Designing a nanobody against bacterial cytidine deaminase

An aspartate stands among small alanines on a helix near the start of bacterial cytidine deaminase, the target here. Together with a nearby strand, that helix forms the site approached by a nanobody, the binder. Nothing has been measured in the laboratory: every structure and every change in binding is a model's prediction.

Target sequence: MTDFDKQALLDAASAARGSAYAPYSKFRVGAALLARDGRVFLGANVENAAYGSTICAERVALPAAVVAGARDFVALAVVGDGDGPVTPCGACRQVLFEFCPQLIVLAGGADGSSRRYLLGADLLPDGFGPIRLNEGQ

Starting nanobody sequence: EVQLVESGGGVVQPGGSLRLSCAASGSVGSIFAMYWYRQAAGIERELIATILDDGSTEYVDSVKGRFTISRDNSENTMYLQMNSLRAEDTGLYYCAALIQYGSYYRKYWGQGTLVTVSS

Numbering runs sequentially along each chain and follows no antibody scheme. Target residues are always marked as such, and all others belong to the binder. Each step makes replacements in the running best, initially the starting nanobody, and only an improvement is carried forward.

In CDR3, Y104 lies against target R39 and F41, while Y105 touches target V40 and L42 and shares a backbone hydrogen bond with that valine. Does Y104W/Y105W leave binding unchanged? No, predicted binding goes down. The model finds no reliable placement for the nanobody. The larger rings may fit the strand poorly, but neither can be blamed alone.

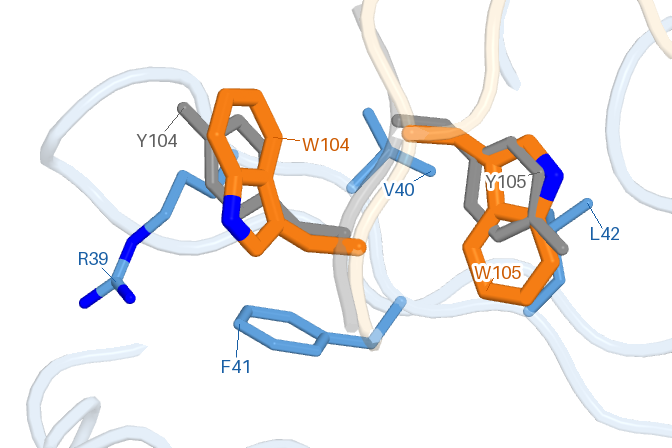
Y104W/Y105W beside target R39, V40, F41 and L42, with old side chains gray, new ones orange and target residues blue. In every panel, a dashed line is a polar contact in that particular model; the text goes by what most predictions agree on, which may be fewer bonds.

L98A/Y105V shrinks two CDR3 side chains, which cover target A12 and target V40 and L42 respectively. Would dropping it from the panel mean missing a better binder? No, predicted binding declines sharply. No dependable complex emerges, perhaps because too much nonpolar surface is gone.

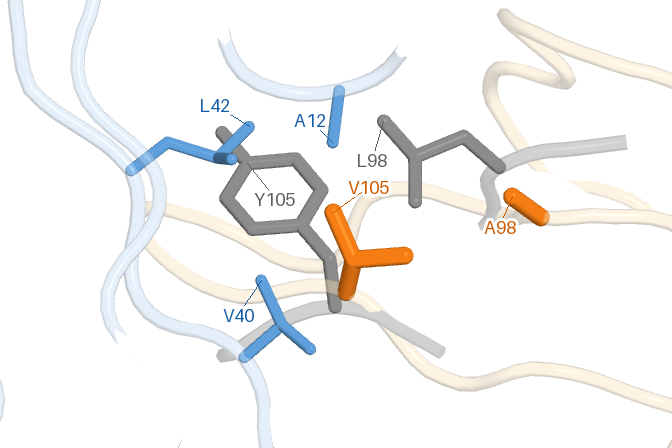
L98A/Y105V beside target A12, V40 and L42.

Next to Y105 on the target strand, R106 hydrogen-bonds to the backbone of target D37. Does Y105R/R106T tend to improve or spoil binding? It is predicted to spoil it badly. The new contacts are uncertain, though a charge beside nonpolar residues and a shorter reach toward target D37 could both hurt.

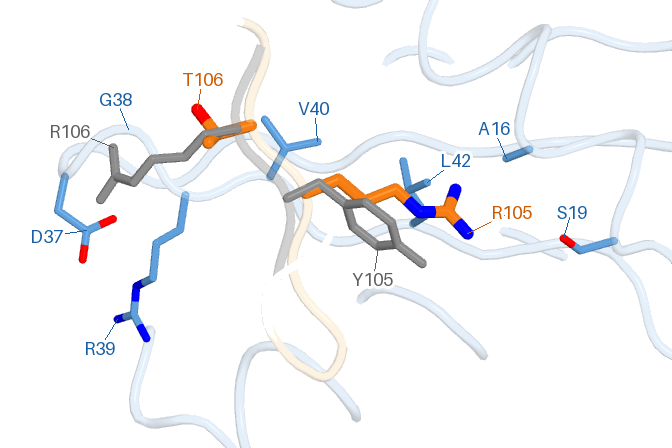
Y105R/R106T laid onto the earlier design's pose, with target A16, S19, D37, G38, R39, V40 and L42.

Y35 in CDR1 hydrogen-bonds to the backbone of target D11, the helix aspartate, much as R106 does at target D37. Does Y35K/R106Q leave binding unchanged? No, computed binding falls steeply. The nanobody cannot be placed with confidence, and disruption of either bond might contribute.

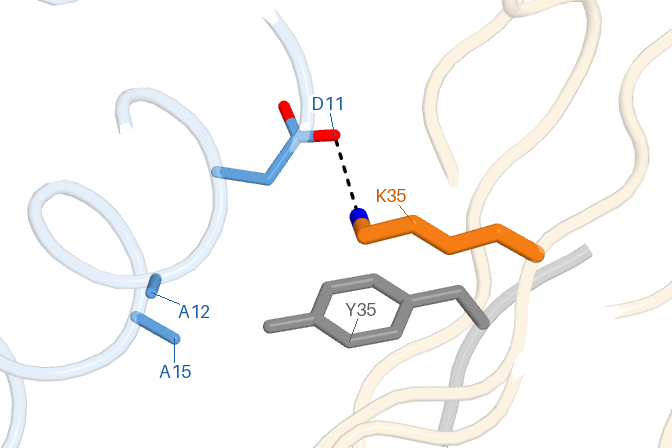
Y35K beside target D11, A12 and A15.

F32 in CDR1 rests on target A15, A16 and L42, and R106 holds the backbone of target D37. Would dropping F32Y/R106Y mean missing a better binder? No, modelled binding declines. With no trustworthy structure, an added hydroxyl on a nonpolar patch and the loss of arginine's hydrogen bond both remain possible causes.

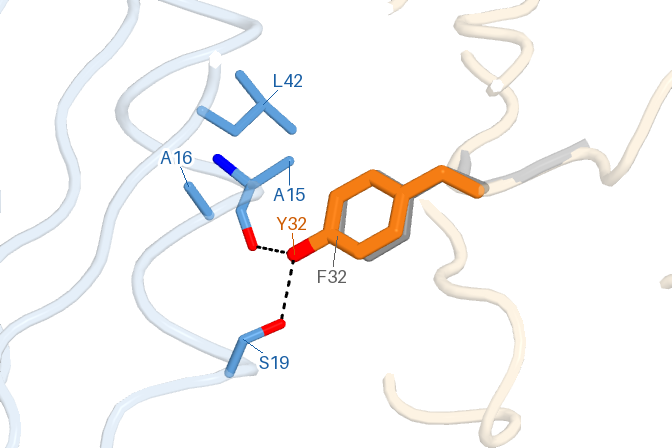
F32Y beside target A15, A16, S19 and L42.

Y35N puts a small amide in place of the tyrosine bonded to the backbone of target D11. Does it improve or spoil binding? It improves predicted binding and becomes the running best. N35 makes no lasting contact with the target, and K107 loses its salt bridge to target D11, so the contacts do not explain the gain.

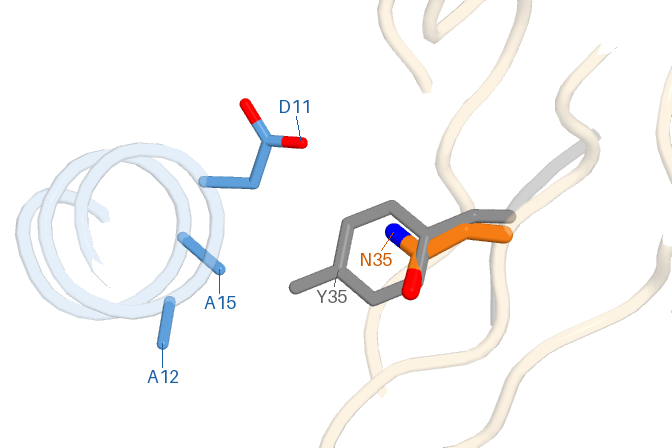
Y35N beside target D11, A12 and A15.

Does Y105K, which changes only the residue lying over target V40 and L42, leave binding unchanged? No, predicted binding goes far down. The model settles on no convincing arrangement. A flexible, charged lysine is probably a poor substitute for an aromatic ring over these nonpolar side chains.

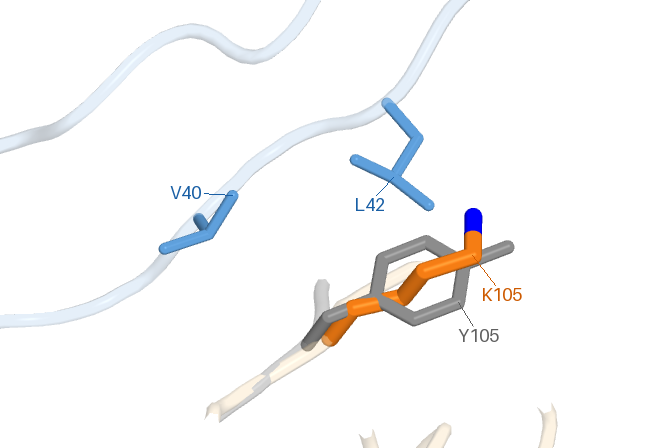
Y105K laid onto the earlier design's pose, with target V40 and L42.

K107 in CDR3, now without its salt bridge, leans on target A8. Would dropping K107F mean missing a better binder? Yes, it is predicted to bind far better, and it joins Y35N in the running best. F107 contacts target A8, L9, A12 and V40, and framework W109 now reaches target A8, although F32 leaves target A16. The ring likely helps by covering nonpolar surface between helix and strand.

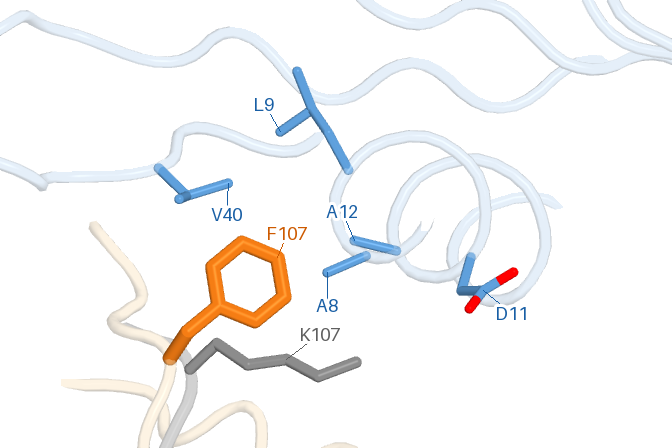
K107F beside target A8, L9, D11, A12 and V40.

Y105F removes the hydroxyl from the ring over target V40 and L42. Does it improve or spoil binding? It seems to do neither in the model, so Y105 stays. F105 keeps both contacts and the backbone hydrogen bond, suggesting that the ring matters more than its hydroxyl.

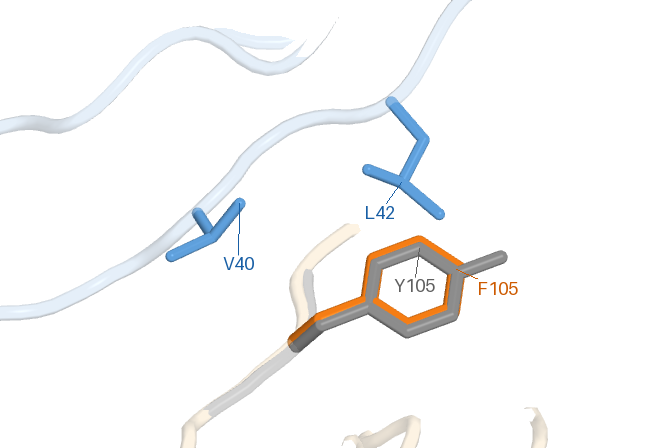
Y105F beside target V40 and L42.

F32 now sits against target A15 and L42, while E58 in CDR2 has no stable partner on the target. Does F32I/E58N leave binding unchanged? No, predicted binding drops a long way. The complex becomes uncertain. Branched isoleucine may cover the patch less well than a flat ring, but its effect cannot be separated from that of E58N.

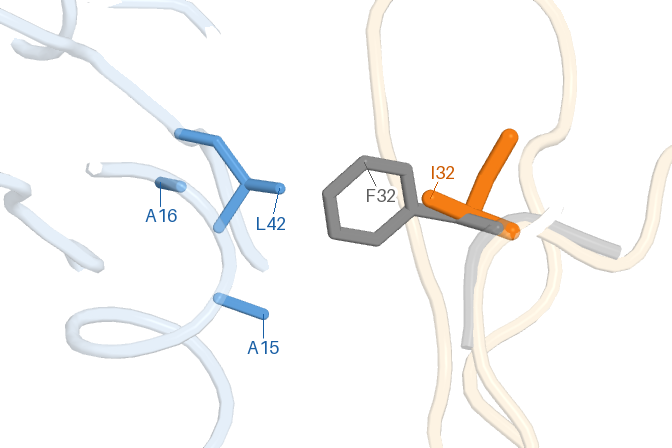
F32I beside target A15, A16 and L42.

Y104F/Y105I changes both tyrosines that line the strand from target R39 to L42. Would dropping it mean missing a better binder? No, computed binding is much weaker. Both new residues retain the old partners, and the backbone bond to target V40 survives, so the contacts offer no clear explanation. Losing the ring at 105 may matter, though Y104F could contribute.

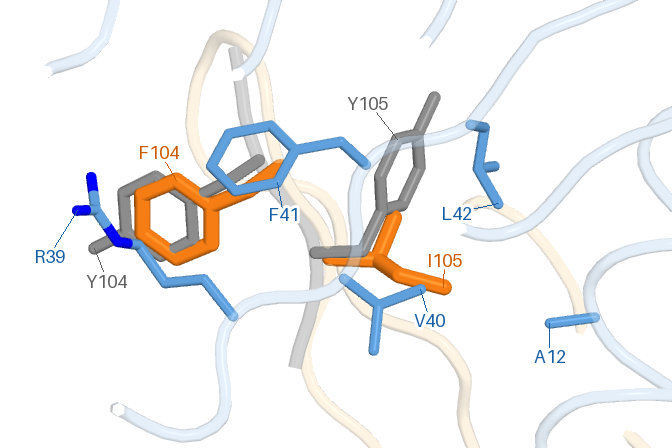
Y104F/Y105I beside target A12, R39, V40, F41 and L42.

L52 in CDR2 only grazes target A15 in the running best. Does L52W tend to improve or spoil binding? It is predicted to spoil it severely. W52 does settle against target A15, so a fuller contact is no guarantee of a gain. Its bulk may be hard to accommodate beside the helix.

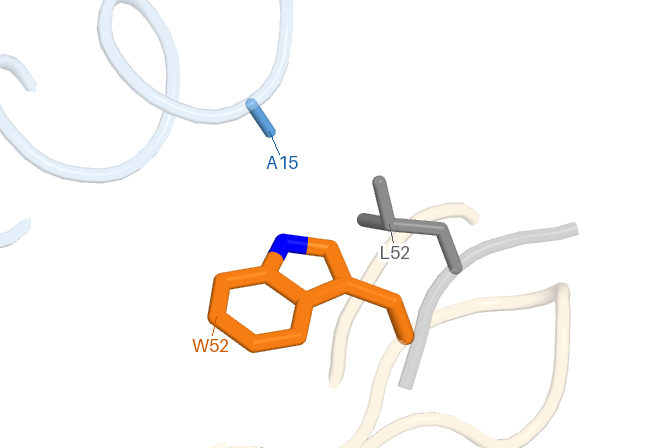
L52W beside target A15.

N35 makes only faint contact with target D11, as S103 in CDR3 does with target F41 and A68. Does N35Y/S103G leave binding unchanged? No, predicted binding goes up, and both replacements enter the running best alongside K107F. The restored Y35 lies against target D11 and bonds to its backbone, while G103 just brushes target F41. F32 regains target A16 and W109 hydrogen-bonds to target D5, but R45 loses a salt bridge to target D5 and F107 leaves target L9 and A12. Since removing Y35 helps in the earlier background, this gain may come from glycine's flexibility or from tyrosine fitting differently alongside F107.

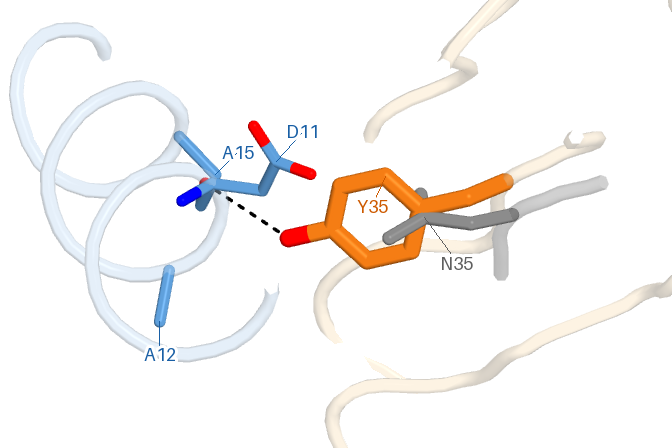
N35Y beside target D11, A12 and A15.

G103E adds an acidic side chain where glycine skims target F41. Would dropping it mean missing a better binder? No, it is expected to bind about the same, and G103 stays. E103 reaches target A68 to no evident benefit, which suggests a fairly tolerant position.

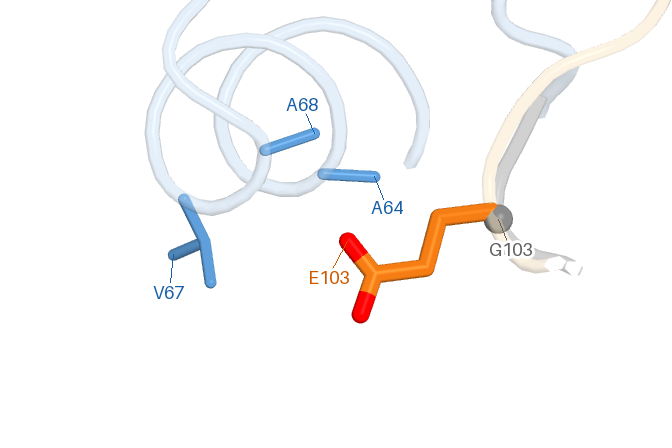
G103E beside target A64, V67 and A68.

F32 covers target A15, A16 and L42, and Y105 covers target V40 and L42. Does F32H/Y105R improve or spoil binding? It greatly weakens predicted binding. H32 hardly reaches target L42, while R105 keeps that leucine and the backbone bond but no longer rests on target V40. Y35 and W109 lose their hydrogen bonds, L98 leaves target L42, and R106 nears the like charge of target R39. New contacts from R45 to target D5 and L47 to target D11 apparently cannot offset placing polar groups on a nonpolar patch.

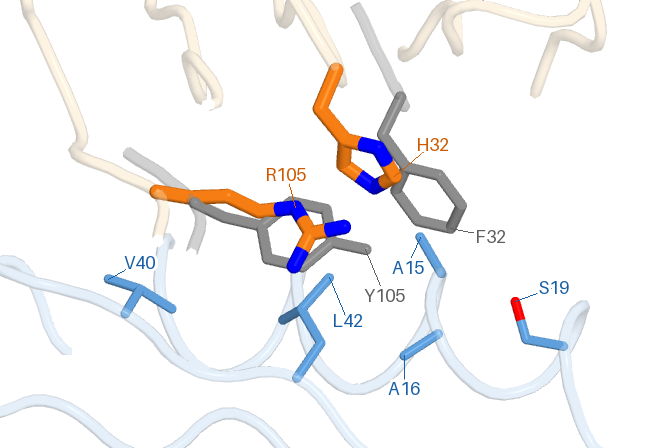
F32H/Y105R beside target A15, A16, S19, V40 and L42.

L98 spans target A12 on the helix and target L42 on the strand. Does L98G leave binding unchanged? No, modelled binding falls sharply. G98 holds no contact, and Y35 loses its bond to target D11 while gaining contact with target A15. E58 forms a salt bridge with target R28, but the gap left by leucine probably costs more.

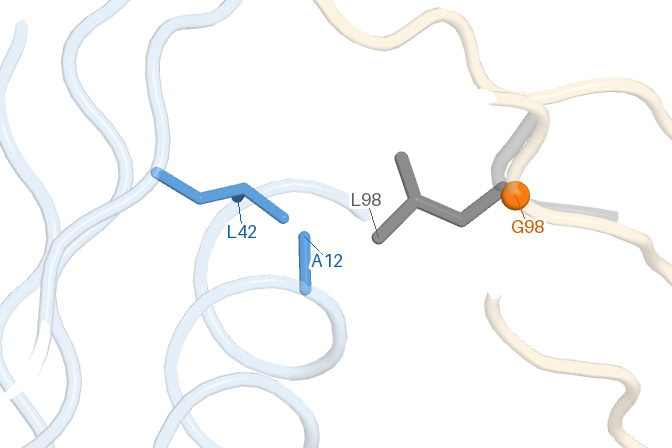
L98G beside target A12 and L42.

R106P replaces the arginine bonded to the backbone of target D37. Would dropping it mean missing a better binder? No, predicted binding declines steeply. P106 has no consistent partner, L98 loses target L42, and Y105 no longer presses against target V40. Proline cannot donate a hydrogen bond and restricts the backbone, which likely unsettles the neighboring contacts too.

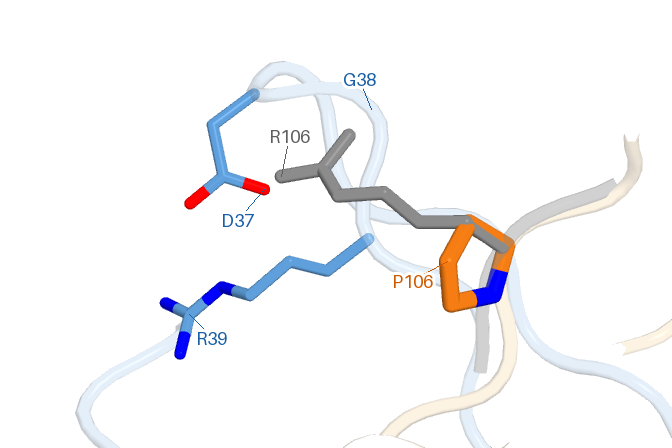
R106P beside target D37, G38 and R39.

E58 lies just within reach of target R17. Does E58D tend to improve or spoil binding? It is predicted to do neither, so E58 stays. The shorter D58 makes no regular contact with the target, suggesting that the original one contributes little.

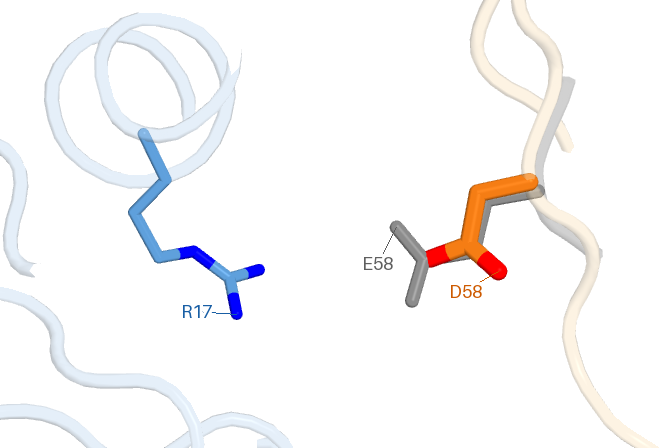
E58D beside target R17.

The best design overall comes from the N35Y/S103G step. Because position 35 returns to tyrosine, it differs from the start only by S103G/K107F. It is predicted to bind far better than the starting nanobody, and its interface is modelled with confidence.

Final nanobody sequence: EVQLVESGGGVVQPGGSLRLSCAASGSVGSIFAMYWYRQAAGIERELIATILDDGSTEYVDSVKGRFTISRDNSENTMYLQMNSLRAEDTGLYYCAALIQYGGYYRFYWGQGTLVTVSS

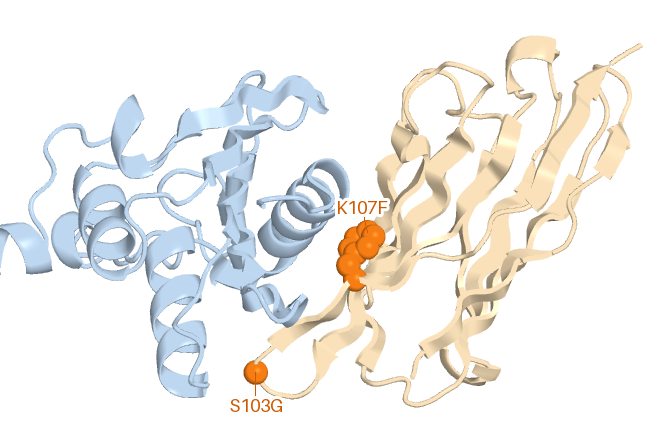
The whole final complex, with the target pale blue, the binder pale orange and side chains that differ from the start shown as orange spheres.

Against this target, the predictions favor nonpolar cover over the helix alanines and the adjoining strand. That means F32 on target A15, A16 and L42, L98 between target A12 and L42, and the modestly sized L52 on target A15. The clearest single gain comes from phenylalanine in place of lysine at 107, beside target A8. Along the strand, Y104 lies against target R39 and F41, and position 105 does best with tyrosine or phenylalanine over target V40 and L42.

The favored design also has hydrogen bonds from Y35 and framework Y37 to target D11, from the Y105 backbone to target V40, from R106 to target D37 and from W109 to target D5. The preference at 35 may depend on the surrounding residues, while 103 accepts glycine or glutamate and 58 accepts either acid. The predictions argue against lysine at 105, glycine at 98, tryptophan at 52 and proline at 106. Less directly, because the evidence comes from paired replacements, they also discourage changing F32 or putting arginine, tryptophan or a branched side chain at 105.